The target is a bacterial HicB family antitoxin from a toxin-antitoxin system.

Target sequence: MKNSIDKYTYRIEWSEDDQCHVARCLEFPSLAAHGDTIEEALREIEYVVAESVKWMQEEGEAAPEPLGLKKFKGHLTLRIPPEKHRDLAIRCAEEGISLNRFILSRLAT

Starting antibody Fv, with the heavy and light chains each numbered sequentially: VH: EVQLVQSGAEVKKPGESLKISCKGSGYNSDTYWIAWVRQMPGKGLEWMGMIYLGDSFPRYSPSFQGQVTISADKSITTAYLQWSSLKASDTAMYYCARQTLSVDNRIDYWGQGTLVTVSS VL: DIVMTQTPLSSPVTLGQPASISCRSSQSLLNDFGYTGLSWLQQRPGQPPRLLIYKVSERASGVPDRFSGSGAGTDFTLKISRVEAEDVGVYYCMQGDSLRPTFGGGTKVEIK

Modelled complex:
């Protein structure tokens, strides 16, 4: 694999609890690194992710696929209580729209 | 104030099972790991492994892989160290400690220790 | 795994005098990012370990300035400039250059 860790999704935020910048990698939710500056925190998390990939390879584990490379089809399945399903169906009928359109209108951006 | 509070001392016989605990408080457990460290009587420190509480995913030292089980319950901020069948050679002090994954992977706050004595 | 070797095994010291502890690693601890993950821990009698020094020379919070760390590559030193009674205990070096830390065998500092 080429330089795959630079294709992962990183997030850096100030932490009042830690009084420093905390960097995370979304594909590795257990990993976090700390830095006095944003640049230091990024360097730290990149190092930790690289070492974690090396450890996974040593144990025969596959590293996670970068989120930015995944293909999403926009289809998902929900399991909800039957009475909630009935309530949604009634509401959609009253408004004259599909269940899918009703749910989409409630999603925030 | 960061605190790691471990369960009390245990006296056991060979072949018995045991699970000891480490409860953390006073810090953001989402950004740190909990390590377990063994200290045999009169001996030095041995890193056994670590766990991230959020997904209960343990990592082990090769020397301890298959010898113990490290687990967690995130809802009570608690890590566990467990044996299915104790041996006399498991007699030791066991510490939990907070491990920061970083370029230096430092271990900064330690529990008080749990003494485990295994004798016939 | 990286093997850490400490010398001496025991260091009897007169109160107020300096103490020096050496630690050697089986391979260089200088990583590709220019950092060295070498820590020193103190374990007083009957107490858990306590972090003293990290990244070779950085004192942890609340650690007196009489403790100093130095070194590079494979050779590291902890110095106590003026030993006090409360400094009695065992000192461990630790490498954290990998996600799997390893410890030195320890050095006992005691008052003679």
């Amino acid at each position: 694999m080429k330089n795959s860790i630079d294709k992962y999704t990183y997030r850096i935020e100030w932490s009042e609890d830690d009084q420093c910048h905390v960097a995370r990698c979304l594909e590795f939710p257990s990993l976090a690194a700390h830095g006095d500056t944003i640049e230091e925190a990024l360097r730290e998390i990149e190092y930790v992710v690289a070492e974690s990939v090396k450890w996974m390879q040593e144990e025969g584990e596959a590293a996670p696929e970068p989120l930015g490379l995944k293909k999403f089809k926009g289809h998902l399945t929900l399991r909800i209580p039957p009475e909630k399903h009935r309530d949604l169906a009634i509401r959609c009928a009253e408004e004259g729209i599909s269940l899918n359109r009703f749910i989409l209108s409630r999603l925030a951006t | 104030e960061v605190q790691l509070v471990q369960s009390g001392a245990e006296v056991k016989k060979p072949g018995e099972s045991l699970k000891i605990s480490c409860k953390g408080s006073g810090y953001n457990s989402d950004t740190y790991w909990i390590a377990w460290v063994r200290q045999m009587p009169g001996k030095g420190l041995e890193w056994m492994g670590m766990i991230y509480l959020g997904d209960s995913f343990p990592r082990y030292s090769p020397s301890f892989q298959g010898q113990v089980t490290i687990s967690a319950d995130k809802s009570i901020t608690t890590a566990y160290l467990q044996w299915s069948s104790l041996k006399a050679s498991d007699t030791a002090m066991y510490y939990c400690a907070r491990q920061t994954l970083s370029v230096d992977n430092r271990i900064d706050y330690w529990g008080q220790g749990t003494l485990v004595t295994v004798s016939s | 795994d990286i093997v850490m070797t400490q010398t001496p095994l025991s260091s009897p010291v007169t109160l107020g005098q300096p103490a020096s502890i050496s630690c050697r690693s089986s391979q260089s601890l200088l990583n590709d990012f220019g950092y060295t993950g070498l820590s020193w821990l103190q374990q007083r009698p009957g107490q858990p370990p306590r972090l003293l020094i990290y990244k070779v020379s950085e004192r942890a919070s609340g650690v007196p300035d009489r403790f100093s760390g130095s070194g590079a590559g494979t050779d590291f030193t902890l110095k106590i400039s003026r030993v006090e009674a409360e400094d009695v205990g065992v000192y461990y070096c630790m490498q954290g250059d990998s996600l799997r830390p390893t410890f030195g065998g320890g050095t006992k500092v005691e008052i003679k």

All structures and binding changes described here are computed predictions, not measurements.

How does the light S98N variant fare against the target compared with the starting design?

Result: It is predicted to fare better. In CDR-L3, serine only grazes target E51, while the longer asparagine also brushes target Y47 and W55. Neighbouring light D97 now hydrogen bonds to target Y47 through its side chain instead of its backbone. These small adjustments may seat the loop better against the target helix. The variant becomes the parent sequence, the base for further mutations.

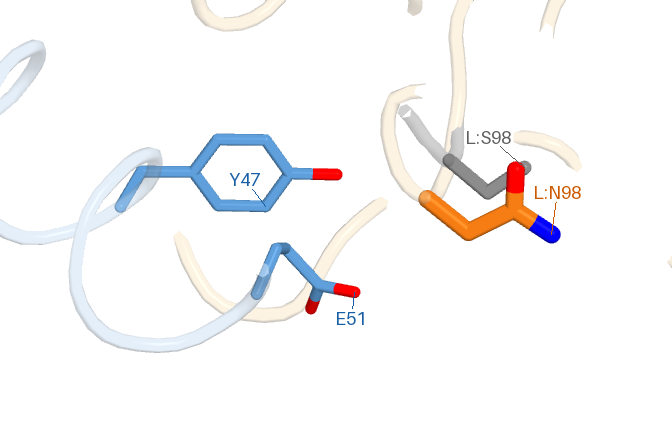
Light S98N near target Y47 and E51, with the old side chain in gray, the new one in orange and target residues in blue. The close-ups each come from a single predicted structure, whose polar contacts are dashed; the text follows the consensus of the predictions, so the two can differ.

Would heavy L101W be a gain or a loss for binding?

Result: A large predicted loss. The CDR-H3 leucine rests against target V48, and with tryptophan the complex cannot be modelled with confidence. The bulky indole probably does not fit a space suited to leucine. The parent sequence is unchanged.

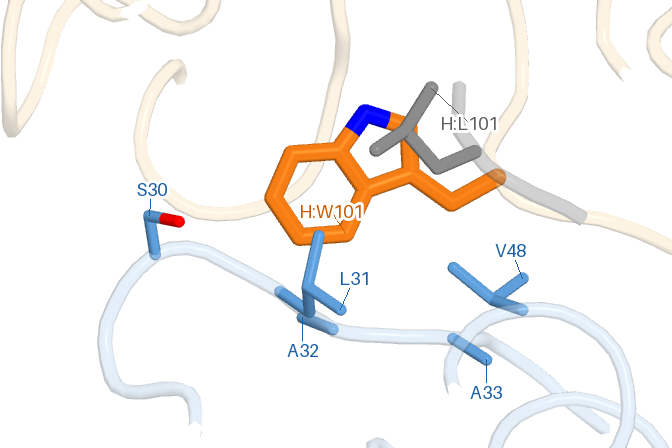
Heavy L101W with target S30, L31, A32, A33 and V48.

What does heavy R59V do to complex formation?

Result: Complex formation is predicted to be strongly disfavoured. This CDR-H2 arginine lies against target W55 and forms salt bridges with target E59 and E61. The variant has no reliable binding mode to inspect, but a short, neutral valine presumably lacks the reach and charge for this acidic edge. Arginine stays.

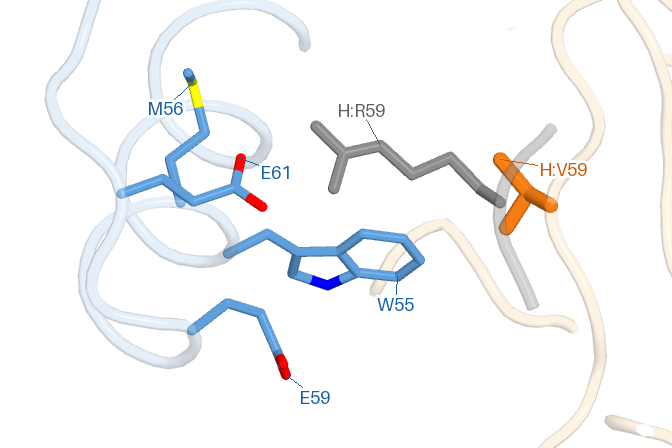
Heavy R59V with target W55, M56, E59 and E61.

What is the predicted binding consequence of heavy V103T?

Result: Improvement, and a large one. The CDR-H3 valine packs against target E44 and Y47, and its backbone hydrogen bonds to E44. Threonine, nearly the same shape, keeps all of this and adds a side-chain hydrogen bond to E44. Offering that carboxylate a hydroxyl in place of a methyl likely explains the gain, although heavy N28 also picks up a hydrogen bond to target D18. The mutation joins the parent sequence.

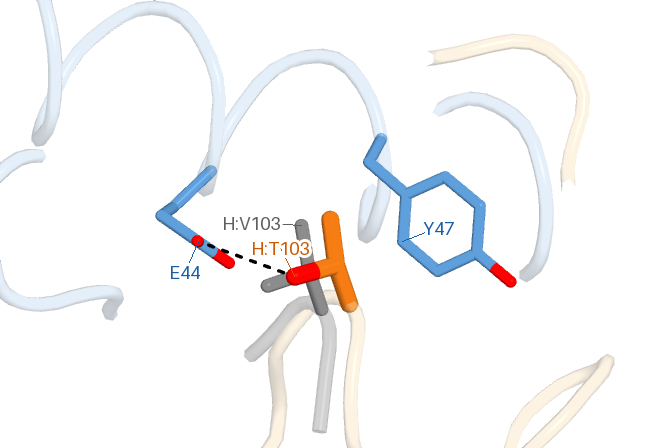
Heavy V103T with target E44 and Y47.

Weaker or stronger: the binder with heavy Y32F and Y52G plus light L99I and R100Y?

Result: Much weaker, by prediction. In the parent sequence, heavy Y32 contacts target H34 and heavy Y52 contacts target S30. Light L99 sits against target E51, S52 and W55, while light R100 meets target W55 and pairs with target E58. The variant cannot be placed confidently. Losing a ring at heavy 52 or a charge at light 100 could matter, but the four effects cannot be separated. None of the mutations is kept.

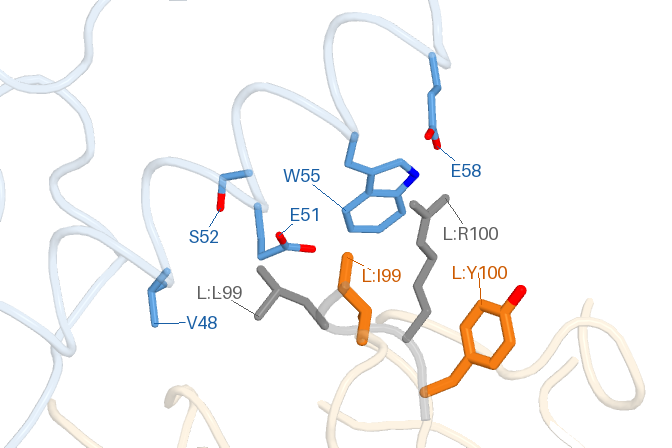
Light L99I and R100Y with target V48, E51, S52, W55 and E58.

How does a variant with heavy Y32S and Y52W plus light F33W and L99K compare with the parent sequence?

Result: It is predicted to fare far worse, and no dependable complex emerges. The mutations remove the ring touching target H34, enlarge the rings against target S30 and against target E46 and Y47, and put a charge where leucine packs beside target W55. Any of these might disturb the fit. The parent sequence stands.

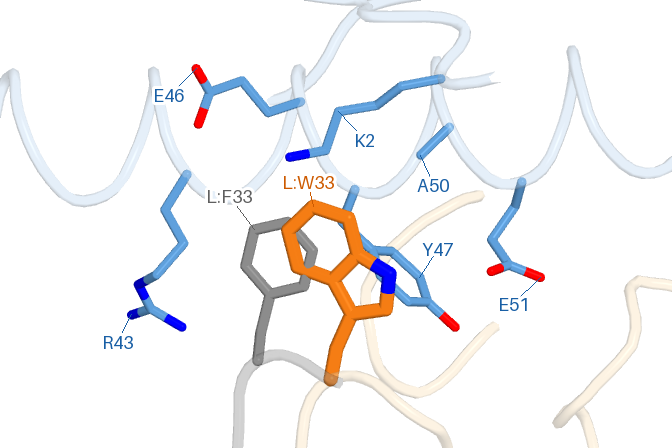
Light F33W with target residues including R43, E46, Y47 and A50.

Is light R100L a gain or a loss for binding?

Result: A large loss is predicted. The CDR-L3 arginine lies along target W55 and makes a salt bridge with target E58, whereas leucine holds no lasting contact. Heavy M50 also loses its contact with target W55, and heavy N28 its bond to target D18. New contacts from light F33 to target A50 and from light K55 to target E44 do not compensate. The site seems to need length and positive charge more than simple hydrophobicity, and arginine is retained.

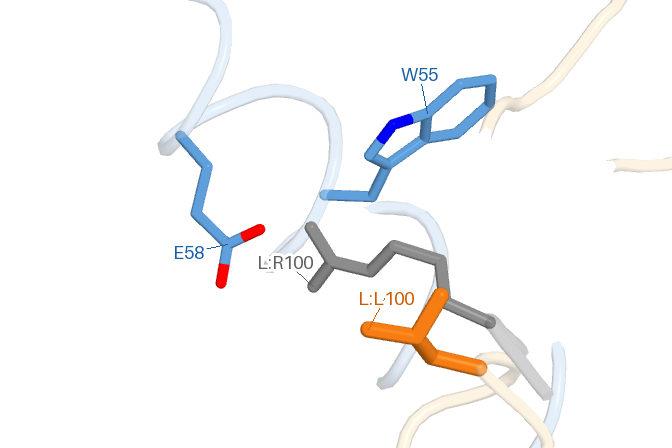
Light R100L with target W55 and E58.

How do heavy Y52F and L101W together affect complex formation?

Result: It is predicted to be strongly disfavoured. The original residues contact target S30 and V48 respectively, and the variant finds no convincing position on the target. Heavy L101W was very damaging alone and may well account for this, so little is learned about heavy Y52F. Both are dropped.

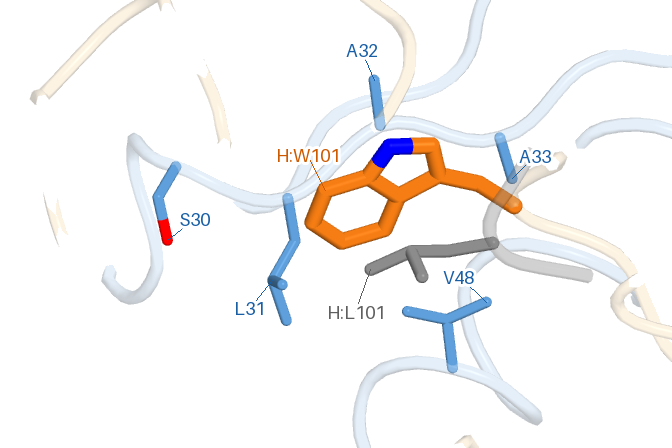
Heavy L101W with target S30 to A33 and V48.

What verdict describes the expected binding consequence of heavy Y52F with light R100Y?

Result: Decline, and a steep one, with no trustworthy model of the complex. Phenylalanine removes the hydroxyl from the ring beside target S30, and tyrosine cannot reproduce arginine's salt bridge to target E58. The light R100L result makes the missing arginine a plausible cause, though neither of these mutations is tested alone. Neither is carried forward.

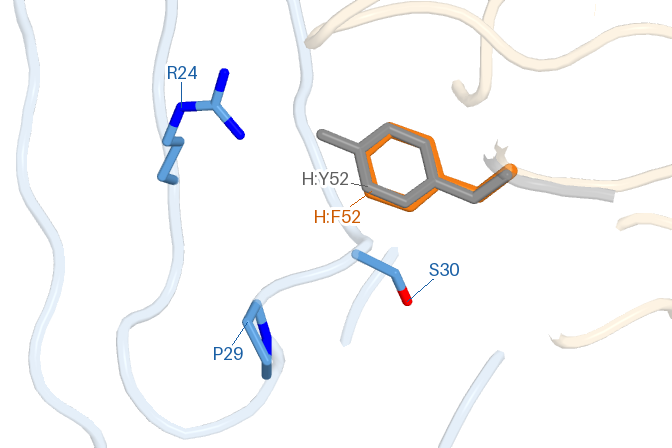
Heavy Y52F with target R24, P29 and S30.

Weaker or stronger: the binder with heavy F57D and light D97T?

Result: Stronger, as modelled. In CDR-H2, heavy F57 has no consistent target contact, while aspartate just reaches target S30. Light D97 hydrogen bonds to target Y47 but holds a negative charge close to target E51. Threonine removes that charge and bonds to Y47 through its backbone. Relief of repulsion is a reasonable explanation, although either mutation could be responsible. Both enter the parent sequence.

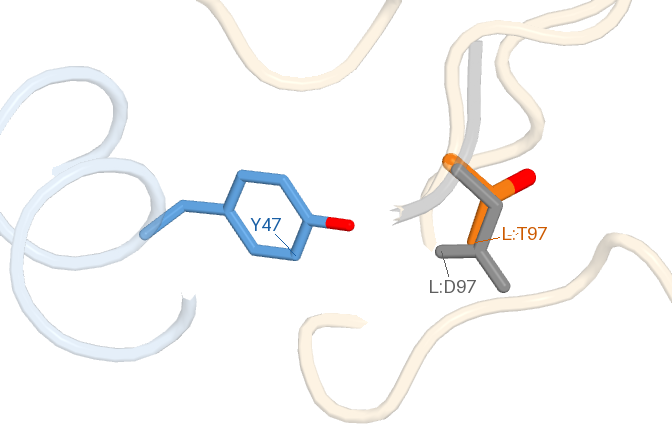
Light D97T with target Y47.

How does the variant with heavy T103N and light T97V fare relative to the parent sequence?

Result: It is predicted to fare much worse. Heavy N103 makes the same kinds of contact with target E44 and Y47 as threonine, and light V97 keeps the backbone bond to target Y47. Elsewhere, light D32 loses a salt bridge to target K54. The contacts at the mutated positions do not explain so large a drop. Both threonines stay.

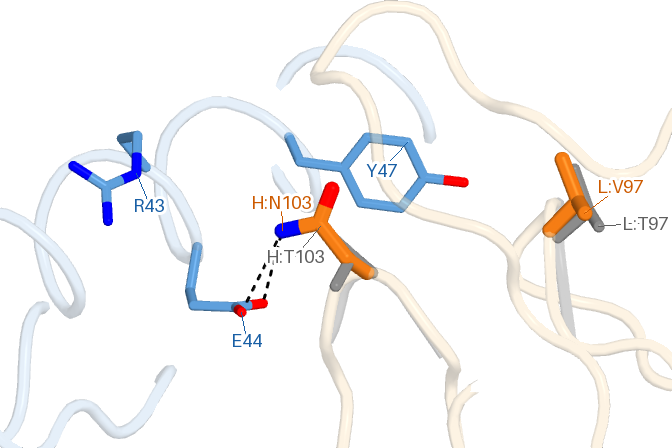
Heavy T103N and light T97V with target R43, E44 and Y47.

Would heavy D30T, P58A and T100V together with light D32S be a gain or a loss for binding?

Result: A predicted gain. Heavy T30 preserves the backbone hydrogen bond to target R24, heavy 58 still has no stable target contact, and heavy 100 still only skims target H34. Light S32 gives up the salt bridge to target K54, so that pairing appears dispensable. Meanwhile, heavy D55 and D57 both gain hydrogen bonds to target S30, and D57 packs against it. Replacing the adjacent proline may let CDR-H2 settle closer, but no mutation can be credited individually. All four pass into the parent sequence.

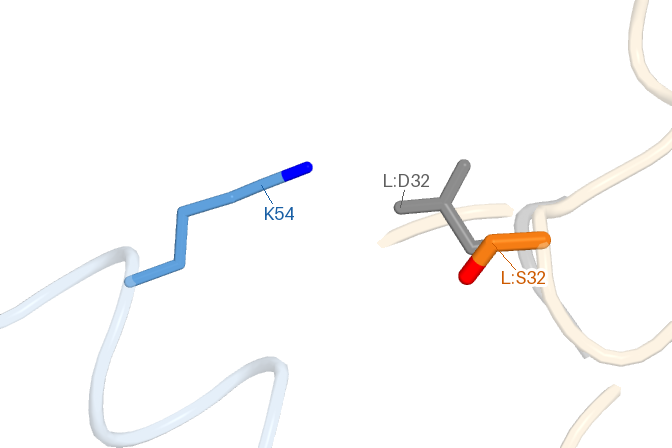
Light D32S with target K54.

What is the effect of heavy W33L on complex formation?

Result: Complex formation is predicted to be much less favourable. The CDR-H1 tryptophan presses against target S30 and hydrogen bonds to its backbone. Leucine is smaller, has no side-chain donor and maintains no target contact. Heavy D57 also stops packing against target S30, and a new contact between heavy L101 and target L31 does not make up the difference. The indole's broad face and NH probably both contribute. Tryptophan is kept.

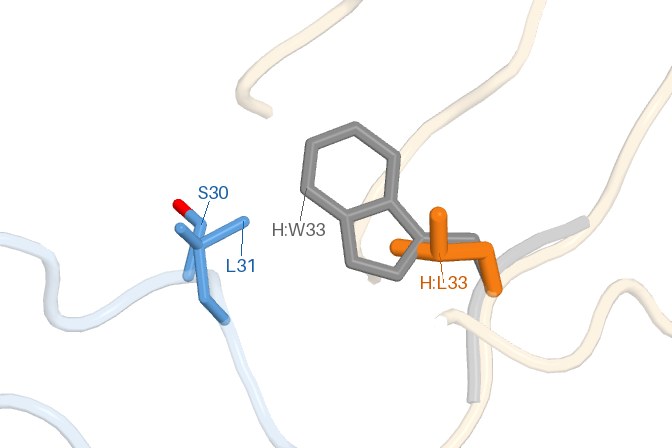
Heavy W33L with target S30 and L31.

What binding consequence is predicted for light F33S?

Result: None, or nearly so. This CDR-L1 phenylalanine lies against target E46 and Y47 and makes a backbone hydrogen bond to target R43, while serine merely brushes Y47. The ring's contacts apparently add little, a reminder that a residue can touch the target without being needed. The parent sequence keeps phenylalanine.

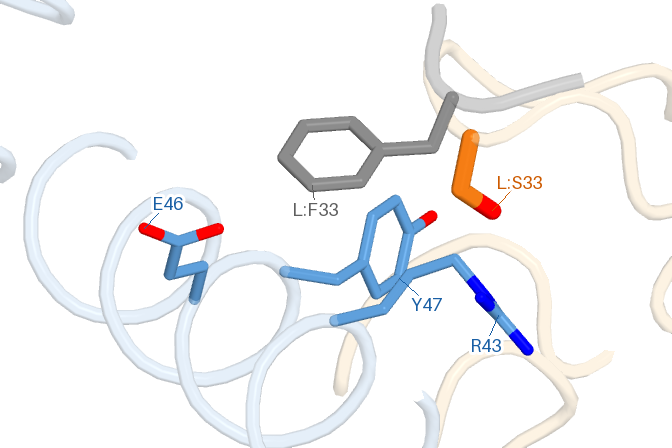
Light F33S with target R43, E46 and Y47.

Weaker or stronger: the binder with light N31I?

Result: Neither, as predicted binding is about the same. Asparagine and isoleucine both pack against target Y47 from CDR-L1, suggesting that this contact does not require a polar group. Three contacts disappear without evident cost: heavy M50 with target W55, heavy D55 with target S30, and light F33 with target E46. The mutation is not adopted.

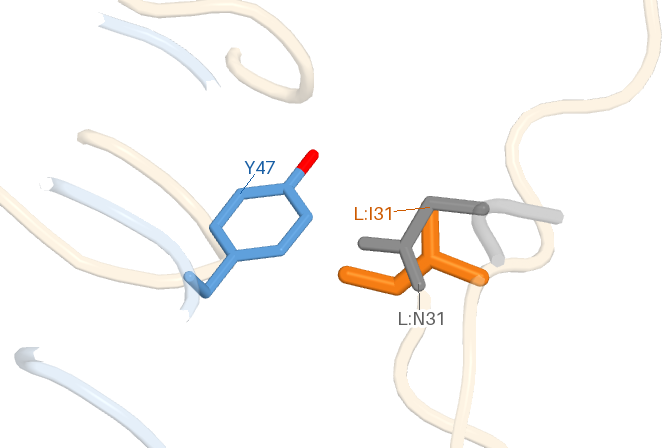
Light N31I with target Y47.

The best design overall carries heavy D30T, F57D, P58A, T100V and V103T with light D32S, D97T and S98N. It is predicted to bind far better than the starting antibody, and its interface is modelled with confidence.

Final sequence: VH: EVQLVQSGAEVKKPGESLKISCKGSGYNSTTYWIAWVRQMPGKGLEWMGMIYLGDSDARYSPSFQGQVTISADKSITTAYLQWSSLKASDTAMYYCARQVLSTDNRIDYWGQGTLVTVSS VL: DIVMTQTPLSSPVTLGQPASISCRSSQSLLNSFGYTGLSWLQQRPGQPPRLLIYKVSERASGVPDRFSGSGAGTDFTLKISRVEAEDVGVYYCMQGTNLRPTFGGGTKVEIK

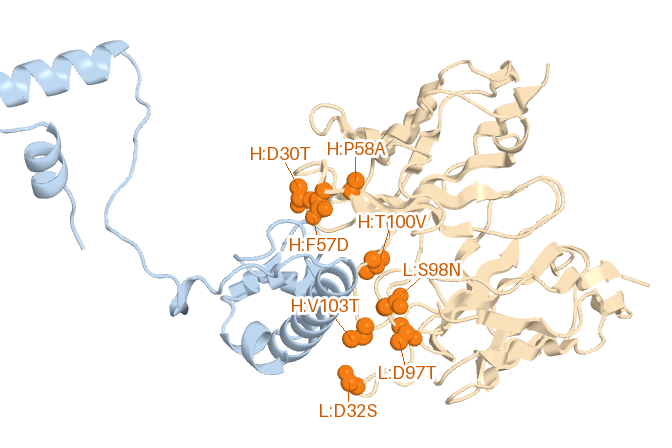
The whole final complex, with the target in pale blue, the binder in pale orange and the side chains that differ from the start as orange spheres.

Along the target helix, the predictions favour threonine at heavy 103, where a compact side chain can both pack and hydrogen bond to target E44. They prefer leucine to tryptophan at heavy 101, against target V48. Around target W55 they favour long, positive arginines at heavy 59 and light 100, the latter also pairing with target E58. Asparagine helps at light 98, and a neutral threonine at light 97 may suit the nearby target E51.

At the target's S30 loop, the predictions favour tryptophan at heavy 33. Hydrogen-bonding aspartates at heavy 55 and 57 may support it, though that evidence comes from combined mutations. Heavy Y32, heavy Y52 and light L99 change only in combinations that fare badly, so keeping them is prudent, while light 31 and 33 each tolerate a quite different side chain. The changes to avoid, by these predictions, are adding bulk at heavy 101, replacing either arginine with a shorter hydrophobic residue, and removing the indole at heavy 33.